Q: The target is an HTH cro/C1-type domain-containing protein.

Target sequence: MNTSNTTNHVGKKITRIRELRGMKQETLATELGVSQQTISNIEKTAIIESDLLEQVARILGVTPDVIENFSEDTVFNIINNTFQDSSSNNNNYVCTINPLDKIIELYERLLDAEKSKVAFLEKTLGQK

Starting nanobody, numbered sequentially: EVQLVESGGGLVQAGGSLRLSCVASGITLSEYPGAWYRQPPGNERDWVATILRKTTLYADSVKGRFTVSRDNAKNTLYLQMNSLEPEDTATYYCWDRYHKIWGQGTLVTVSS

Structure prediction before any mutation:
């Protein structure tokens, strides 16, 4: 569990998710109705006001939770586990199905699993 | 059909004030960010200000002088422009990001 490696620099997480979507800063700026420089400034800001974060998340096709809890290490581990399972029979896959969308999907499932694990542990420990 | 209609432009002396309005029809402004842009004569369109649900964002050149606001009951976006300078001379547009449409623009001329 790599929870201790997460920085709370939300702007950098926005950058990573935008890049995973293949989206330029200009495109995000147009969709939000601001300048590209404003997007650059947002991506350099560690703490993003919730109203702004919600609109950015909507444009990126994710939830604010995905952005706030995003971890590059978690995404890298998802990639490694996915490709290792696929390559167990020594196949050369030159072109895989859009891995960026799959990475986002698996990351969202990981977040849901962590929430479920916390709920299960609370019930098991009798914390009522 | 979706329309944005800007108004409130005109000729004003430097140091003066104007309030621009953008009346929307066919959309509900409170659901989406509202934005103002301007196009100075002979130049490209520049971003001026944006209002989300309550958070406002401004270009550096207008901070402290311009205020963007929205009246949800009137479905109208406003731009209050104070301490106007000749470089504020431009056609001002409101923009709807969801439908990707512009209004017709309203001309602001600031004389020295």
């Amino acid at each position: 569990m790599n929870t201790s490696n997460t920085t709370n620099h939300v702007g950098k997480k926005i950058t990573r998710i935008r890049e995973l979507r293949g989206m330029k800063q200009e495109t995000l700026a147009t969709e939000l109705g601001v300048s590209q420089q404003t997007i650059s400034n947002i991506e350099k800001t560690a703490i993003i006001e919730s109203d702004l974060l919600e609109q950015v998340a909507r444009i990126l096709g994710v939830t604010p939770d995905v952005i706030e809890n995003f971890s590059e290490d978690t995404v890298f581990n998802i990639i490694n586990n996915t490709f290792q399972d696929s390559s167990s029979n020594n196949n050369n896959y030159v072109c895989t199905i859009n891995p960026l969308d799959k990475i986002i999907e698996l990351y969202e499932r990981l977040l849901d699993a962590e929430k479920s694990k916390v709920a299960f542990l609370e019930k098991t420990l009798g914390q009522k | 059909e979706v329309q944005l209609v800007e108004s409130g432009g005109g000729l004003v002396q430097a140091g003066g004030s104007l309030r621009l309005s953008c009346v929307a029809s066919g959309i509900t402004l409170s659901e989406y960010p509202g934005a103002w842009y301007r196009q100075p004569p002979g130049n490209e369109r520049d971003w001026v200000a944006t209002i989300l649900r309550k958070t406002t964002l401004y270009a550096d050149s207008v901070k402290g002088r311009f205020t963007v606001s929205r009246d949800n009951a009137k479905n109208t976006l406003y731009l209050q422009m104070n301490s106007l300078e000749p470089e504020d001379t431009a056609t001002y547009y409101c923009w709807d990001r969801y439908h990707k449409i512009w209004g017709q623009g309203t001309l602001v001329t600031v004389s020295s």

The structures and outcomes discussed here are computed predictions, untested by experiment.

What does Leu57Lys do in the binder's CDR2?

A: It is predicted to be strongly deleterious. Leu57 only grazes target Val34, yet with lysine the model finds no reliable binding arrangement. A charge may be unwelcome beside this nonpolar side chain.

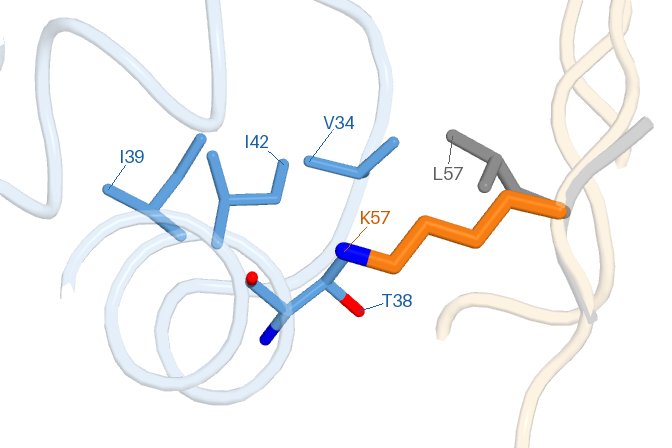
Leu57Lys overlaid near target Val34, Thr38, Ile39 and Ile42, with the old side chain gray, the new one orange and target residues blue. The close-ups each come from a single predicted structure, whose polar contacts are dashed; the text counts only contacts that most of the models share.

Q: What about Pro33Ala/Leu52Tyr, in CDR1 and CDR2?

A: This is a much poorer predicted binder, with no dependable pose. Binder Pro33 normally rests against target Gln55, and binder Leu52 against the target's helical Asp51, Leu52 and Gln55. Shrinking one side chain and enlarging the other could spoil that fit, but their effects cannot be separated.

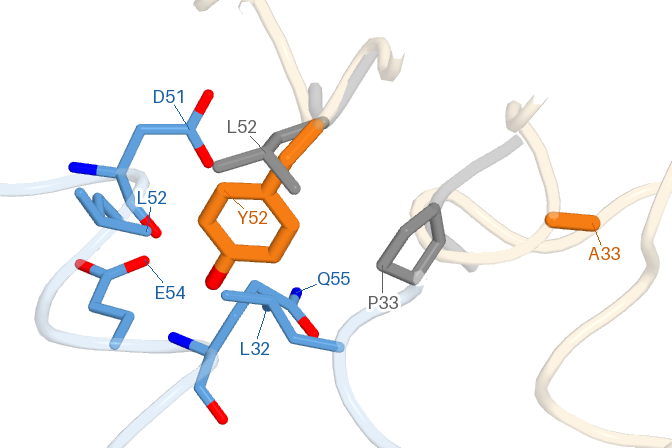
Pro33Ala/Leu52Tyr overlaid near target Asp51, Leu52 and Gln55.

Q: And Leu52Phe alone?

A: The change is predicted to be very harmful. Leucine's packing against the helix gives way to an uncertain placement of the binder. Phenylalanine is also hydrophobic, so its larger, flat ring is the likely problem.

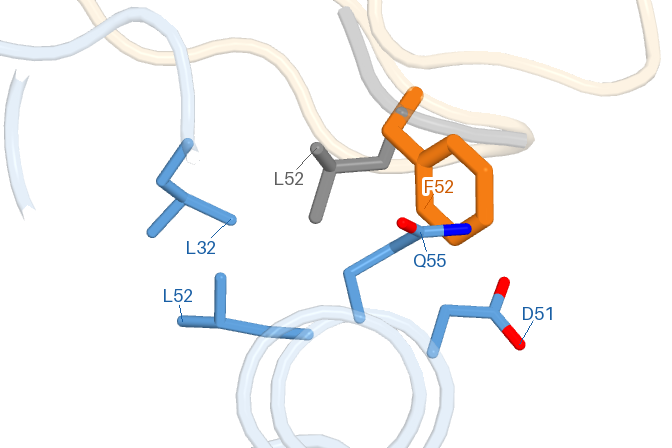
Leu52Phe beside target Leu32, Asp51, Leu52 and Gln55.

Q: How does Leu52Ile/Leu57Arg fare?

A: It is a far poorer predicted binder, and no convincing complex forms. Isoleucine branches closer to the backbone, which may disturb the helix packing, while arginine puts a charge by target Val34. Either could be responsible.

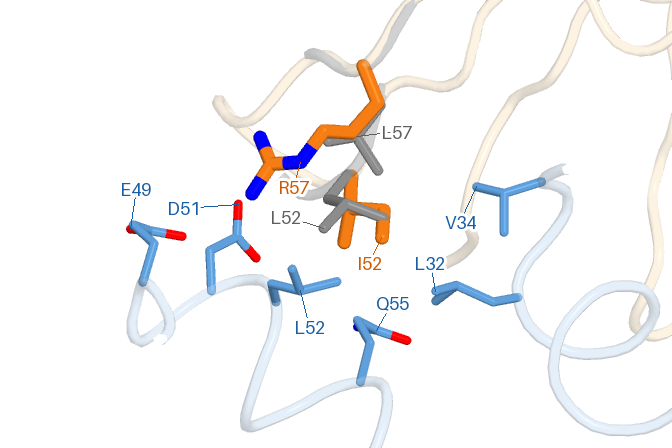
Leu52Ile/Leu57Arg overlaid near target Val34, Asp51, Leu52 and Gln55.

Q: What happens with Ala35Val in CDR1?

A: It is predicted to be deleterious. Alanine just brushes Gly33 in a target loop, whereas valine packs against it. The closer contact brings no advantage, perhaps because there is little room to spare.

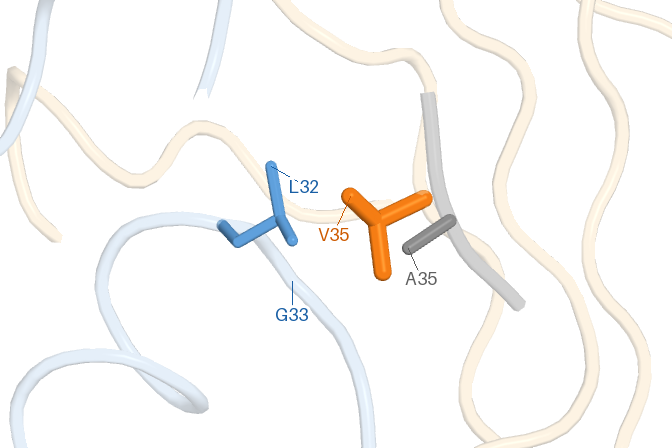
Ala35Val beside target Leu32 and Gly33.

Q: And Thr50Val in CDR2?

A: The design becomes a much poorer predicted binder, without a trustworthy pose. Thr50 hydrogen-bonds to the backbone of target Gly33. Valine has nearly the same shape but no hydroxyl, which suggests that this bond matters.

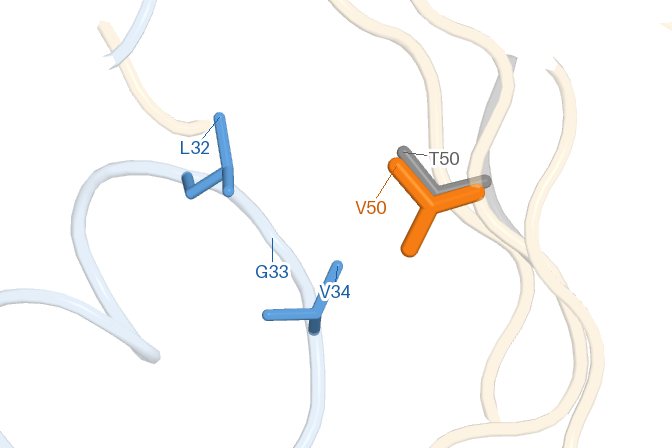
Thr50Val overlaid near target Leu32, Gly33 and Val34.

Q: What does Ser30Gly do in CDR1?

A: It is predicted to be beneficial, and this becomes the working design. Neither residue keeps a steady hold on the target, so contacts do not explain the gain. Glycine may let the loop adopt a more suitable shape.

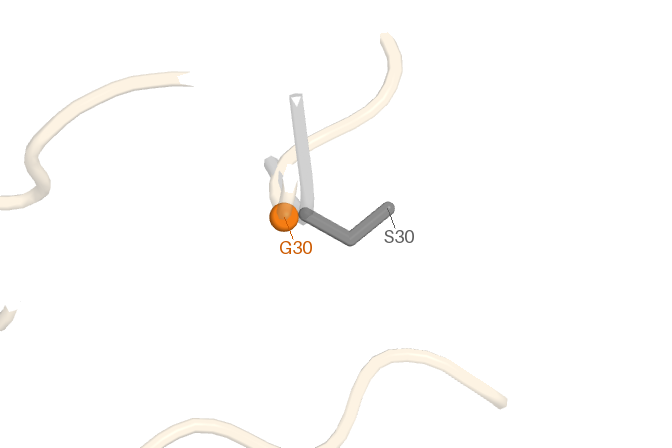
Ser30Gly in an overlay of the two binders, with no target residue close enough to draw.

Q: With Gly30 in place, what about Leu52Ile/Leu57Phe?

A: The pair is predicted to be strongly deleterious, leaving the pose unresolved. It replaces both the leucine that packs on the target helix and the one that skims target Val34 and Leu52. Both positions stay hydrophobic, so shape may matter, though neither change is isolated.

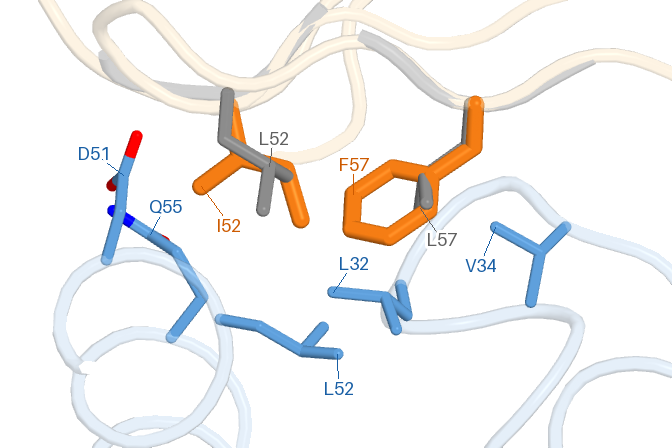
Leu52Ile/Leu57Phe overlaid near target Val34, Asp51, Leu52 and Gln55.

Q: How does Ala35Ser/Tyr98Phe compare?

A: It is a poorer predicted binder than the working design. Serine turns alanine's faint contact into a hydrogen bond to the backbone of target Gly33, but binder Trp95 stops packing on that glycine. Position 98, in CDR3, has no stable contact either way. The lost packing may outweigh the new bond, although Tyr98Phe could also contribute.

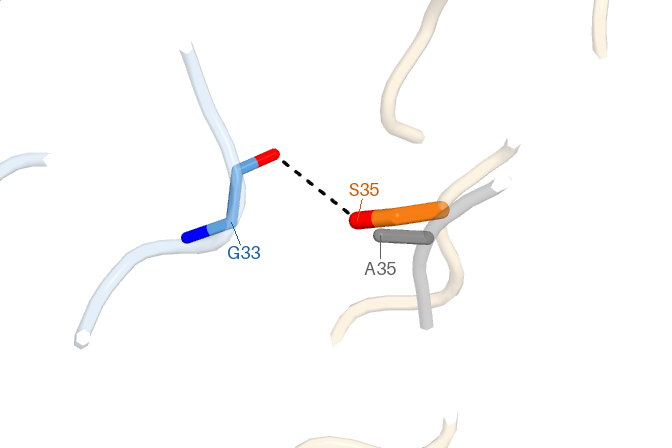
Ala35Ser beside target Gly33.

Q: What about Arg97Trp in CDR3?

A: It is predicted to be highly harmful. Arg97 packs on target Glu31, forms a salt bridge with it and hydrogen-bonds to its backbone. With tryptophan no reliable pose remains, plausibly because a bulky, neutral ring cannot replace that long, charged side chain.

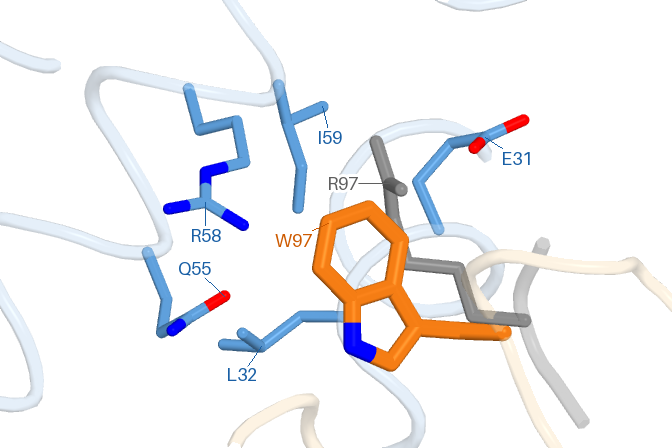
Arg97Trp overlaid near target Glu31, Leu32, Gln55 and Ile59.

Q: And Tyr98Arg next door?

A: That is predicted to be neutral, and the working design keeps its tyrosine. Neither side chain touches the target consistently, which may explain the tolerance.

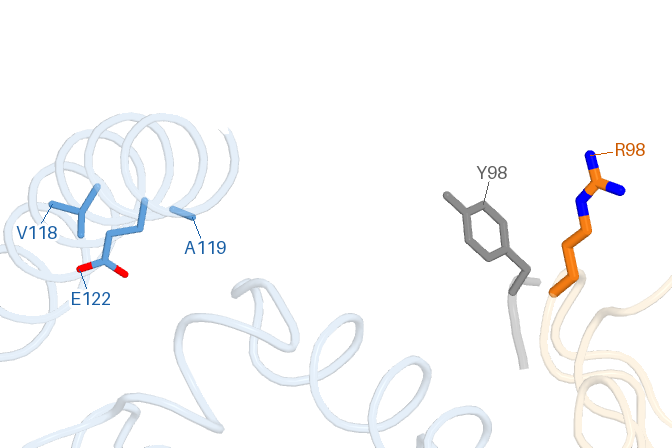
Tyr98Arg with target Val118, Ala119 and Glu122.

Q: What does Leu57Trp do?

A: It gives a far poorer predicted binder with no settled pose. Leucine's light contacts with target Val34 and Leu52 look minor, but both lysine and tryptophan fare badly here on their own. The site seems to suit a nonpolar side chain of moderate size.

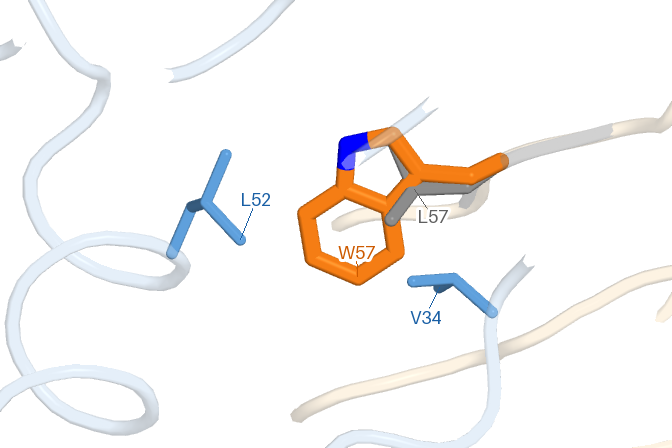
Leu57Trp overlaid near target Val34 and Leu52.

Q: How about Leu52Ser/Tyr98Phe?

A: Together they are predicted to be very deleterious, and the binder's placement becomes uncertain. Small, polar serine probably cannot reproduce leucine's packing on target Asp51, Leu52 and Gln55. Since Tyr98 has no steady contact, Leu52Ser is the likelier cause, though it is not tried alone.

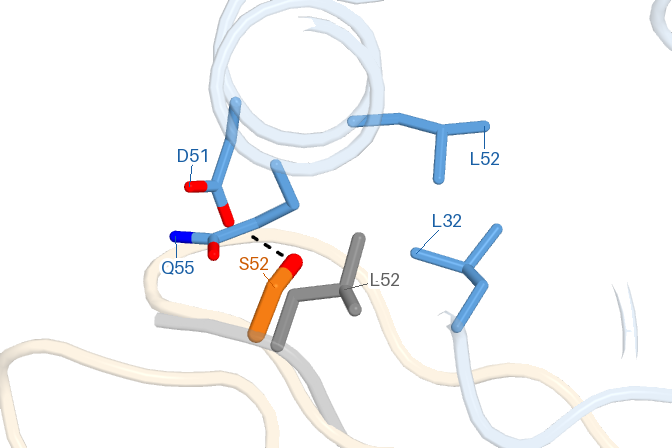
Leu52Ser beside target Asp51, Leu52 and Gln55.

Q: What happens with Thr50Pro/Arg53Lys in CDR2?

A: The result is a much poorer predicted binder, lacking a credible pose. Proline cannot donate Thr50's hydrogen bond to target Gly33, and may disturb its packing on target Val34. Binder Arg53 bonds through its backbone to target Asp51 and forms a salt bridge with Glu54, close to the target's like-charged Arg58. Lysine keeps the charge with a different geometry, and its share of the loss is unknown.

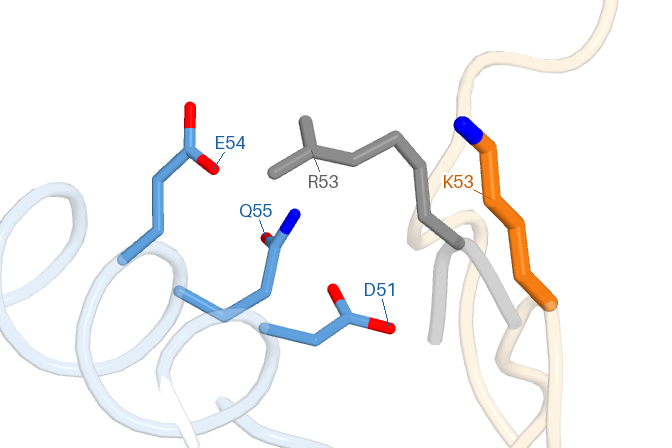
Arg53Lys overlaid near target Asp51, Glu54 and Gln55.

Q: And Thr50Asn?

A: It is predicted to be severely harmful, with no well-defined complex. Asparagine can form hydrogen bonds, but perhaps not where threonine meets target Gly33 and Val34. Taken with the valine result, this suggests that both threonine's hydroxyl and its compact shape count.

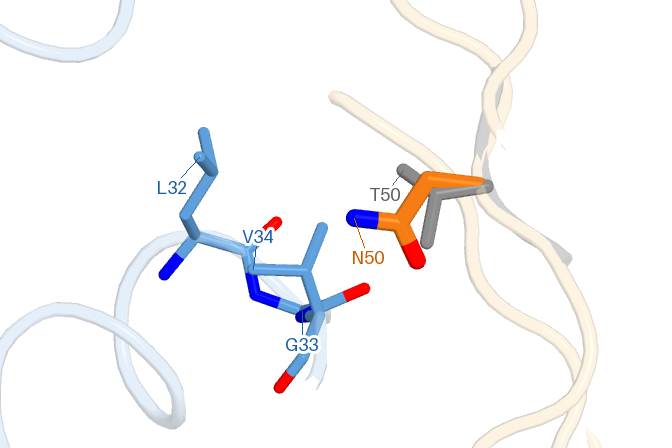
Thr50Asn overlaid near target Leu32, Gly33 and Val34.

Q: What does Gly34Val/Tyr98Lys do, in CDR1 and CDR3?

A: The pair is predicted to be strongly beneficial, and both changes enter the working design. Neither position holds a steady target contact before or after. Elsewhere, binder Glu31 gains a backbone hydrogen bond to target Gln55 and a salt bridge with target Arg58, while binder Thr50 loses its packing on target Val34. The new valine might steady CDR1 against the helix, but neither change can be credited alone.

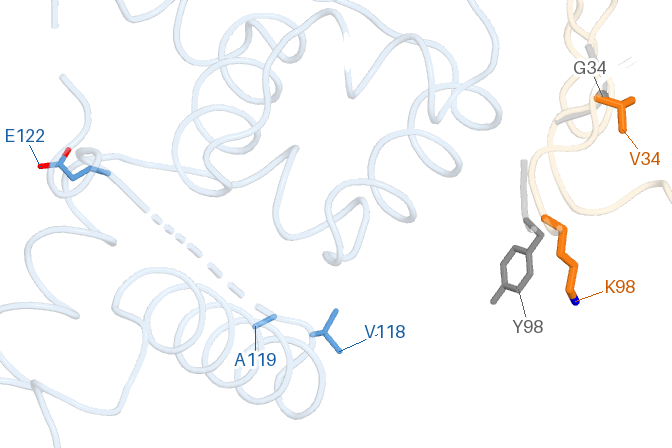
Gly34Val/Tyr98Lys with target Val118, Ala119 and Glu122.

Q: Which design comes out best overall?

A: The one carrying Ser30Gly/Gly34Val/Tyr98Lys, a far better predicted binder than the start, with a confidently modelled interface.

Its sequence is: EVQLVESGGGLVQAGGSLRLSCVASGITLGEYPVAWYRQPPGNERDWVATILRKTTLYADSVKGRFTVSRDNAKNTLYLQMNSLEPEDTATYYCWDRKHKIWGQGTLVTVSS

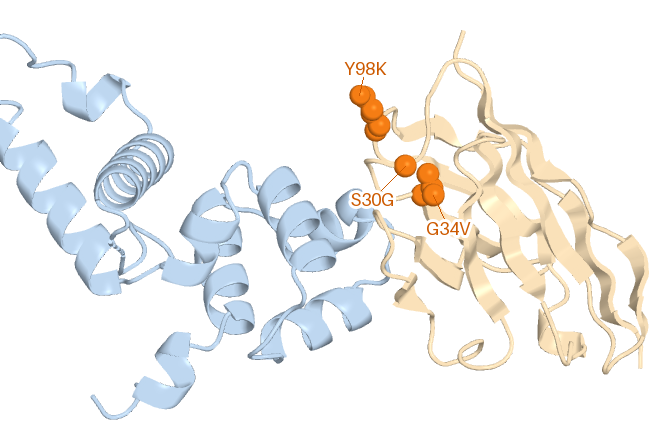
The whole final complex, with the target pale blue, the binder pale orange and side chains that differ from the start as orange spheres.

Q: What does this target want from a binder?

A: The predictions favor a close fit around the target's Gly33 loop. Binder Thr50 and framework Trp47 hydrogen-bond to its backbone, while the aromatic Tyr37, Trp47 and Trp95 pack around it.

Along the target helix from Asp51 to Arg58, they favor leucine at binder position 52, with Pro33 and Tyr32 adding packing. The backbone of binder residues 53 to 55 bonds to target Asp51, and binder Thr55 also bonds to target Glu49. Charges are complementary: binder Arg97 and Lys100 meet target Glu31, binder Arg53 meets target Glu54, and binder Glu31 meets target Arg58. Several of these positions are never varied, so only the modelled contacts support them.

The predictions argue against replacing binder Thr50, Leu52 or Arg97, putting charge or bulk at 57, or enlarging Ala35. The gains come from positions without steady target contact, so the favored approach is to preserve the contacting side chains and adjust the loop residues around them.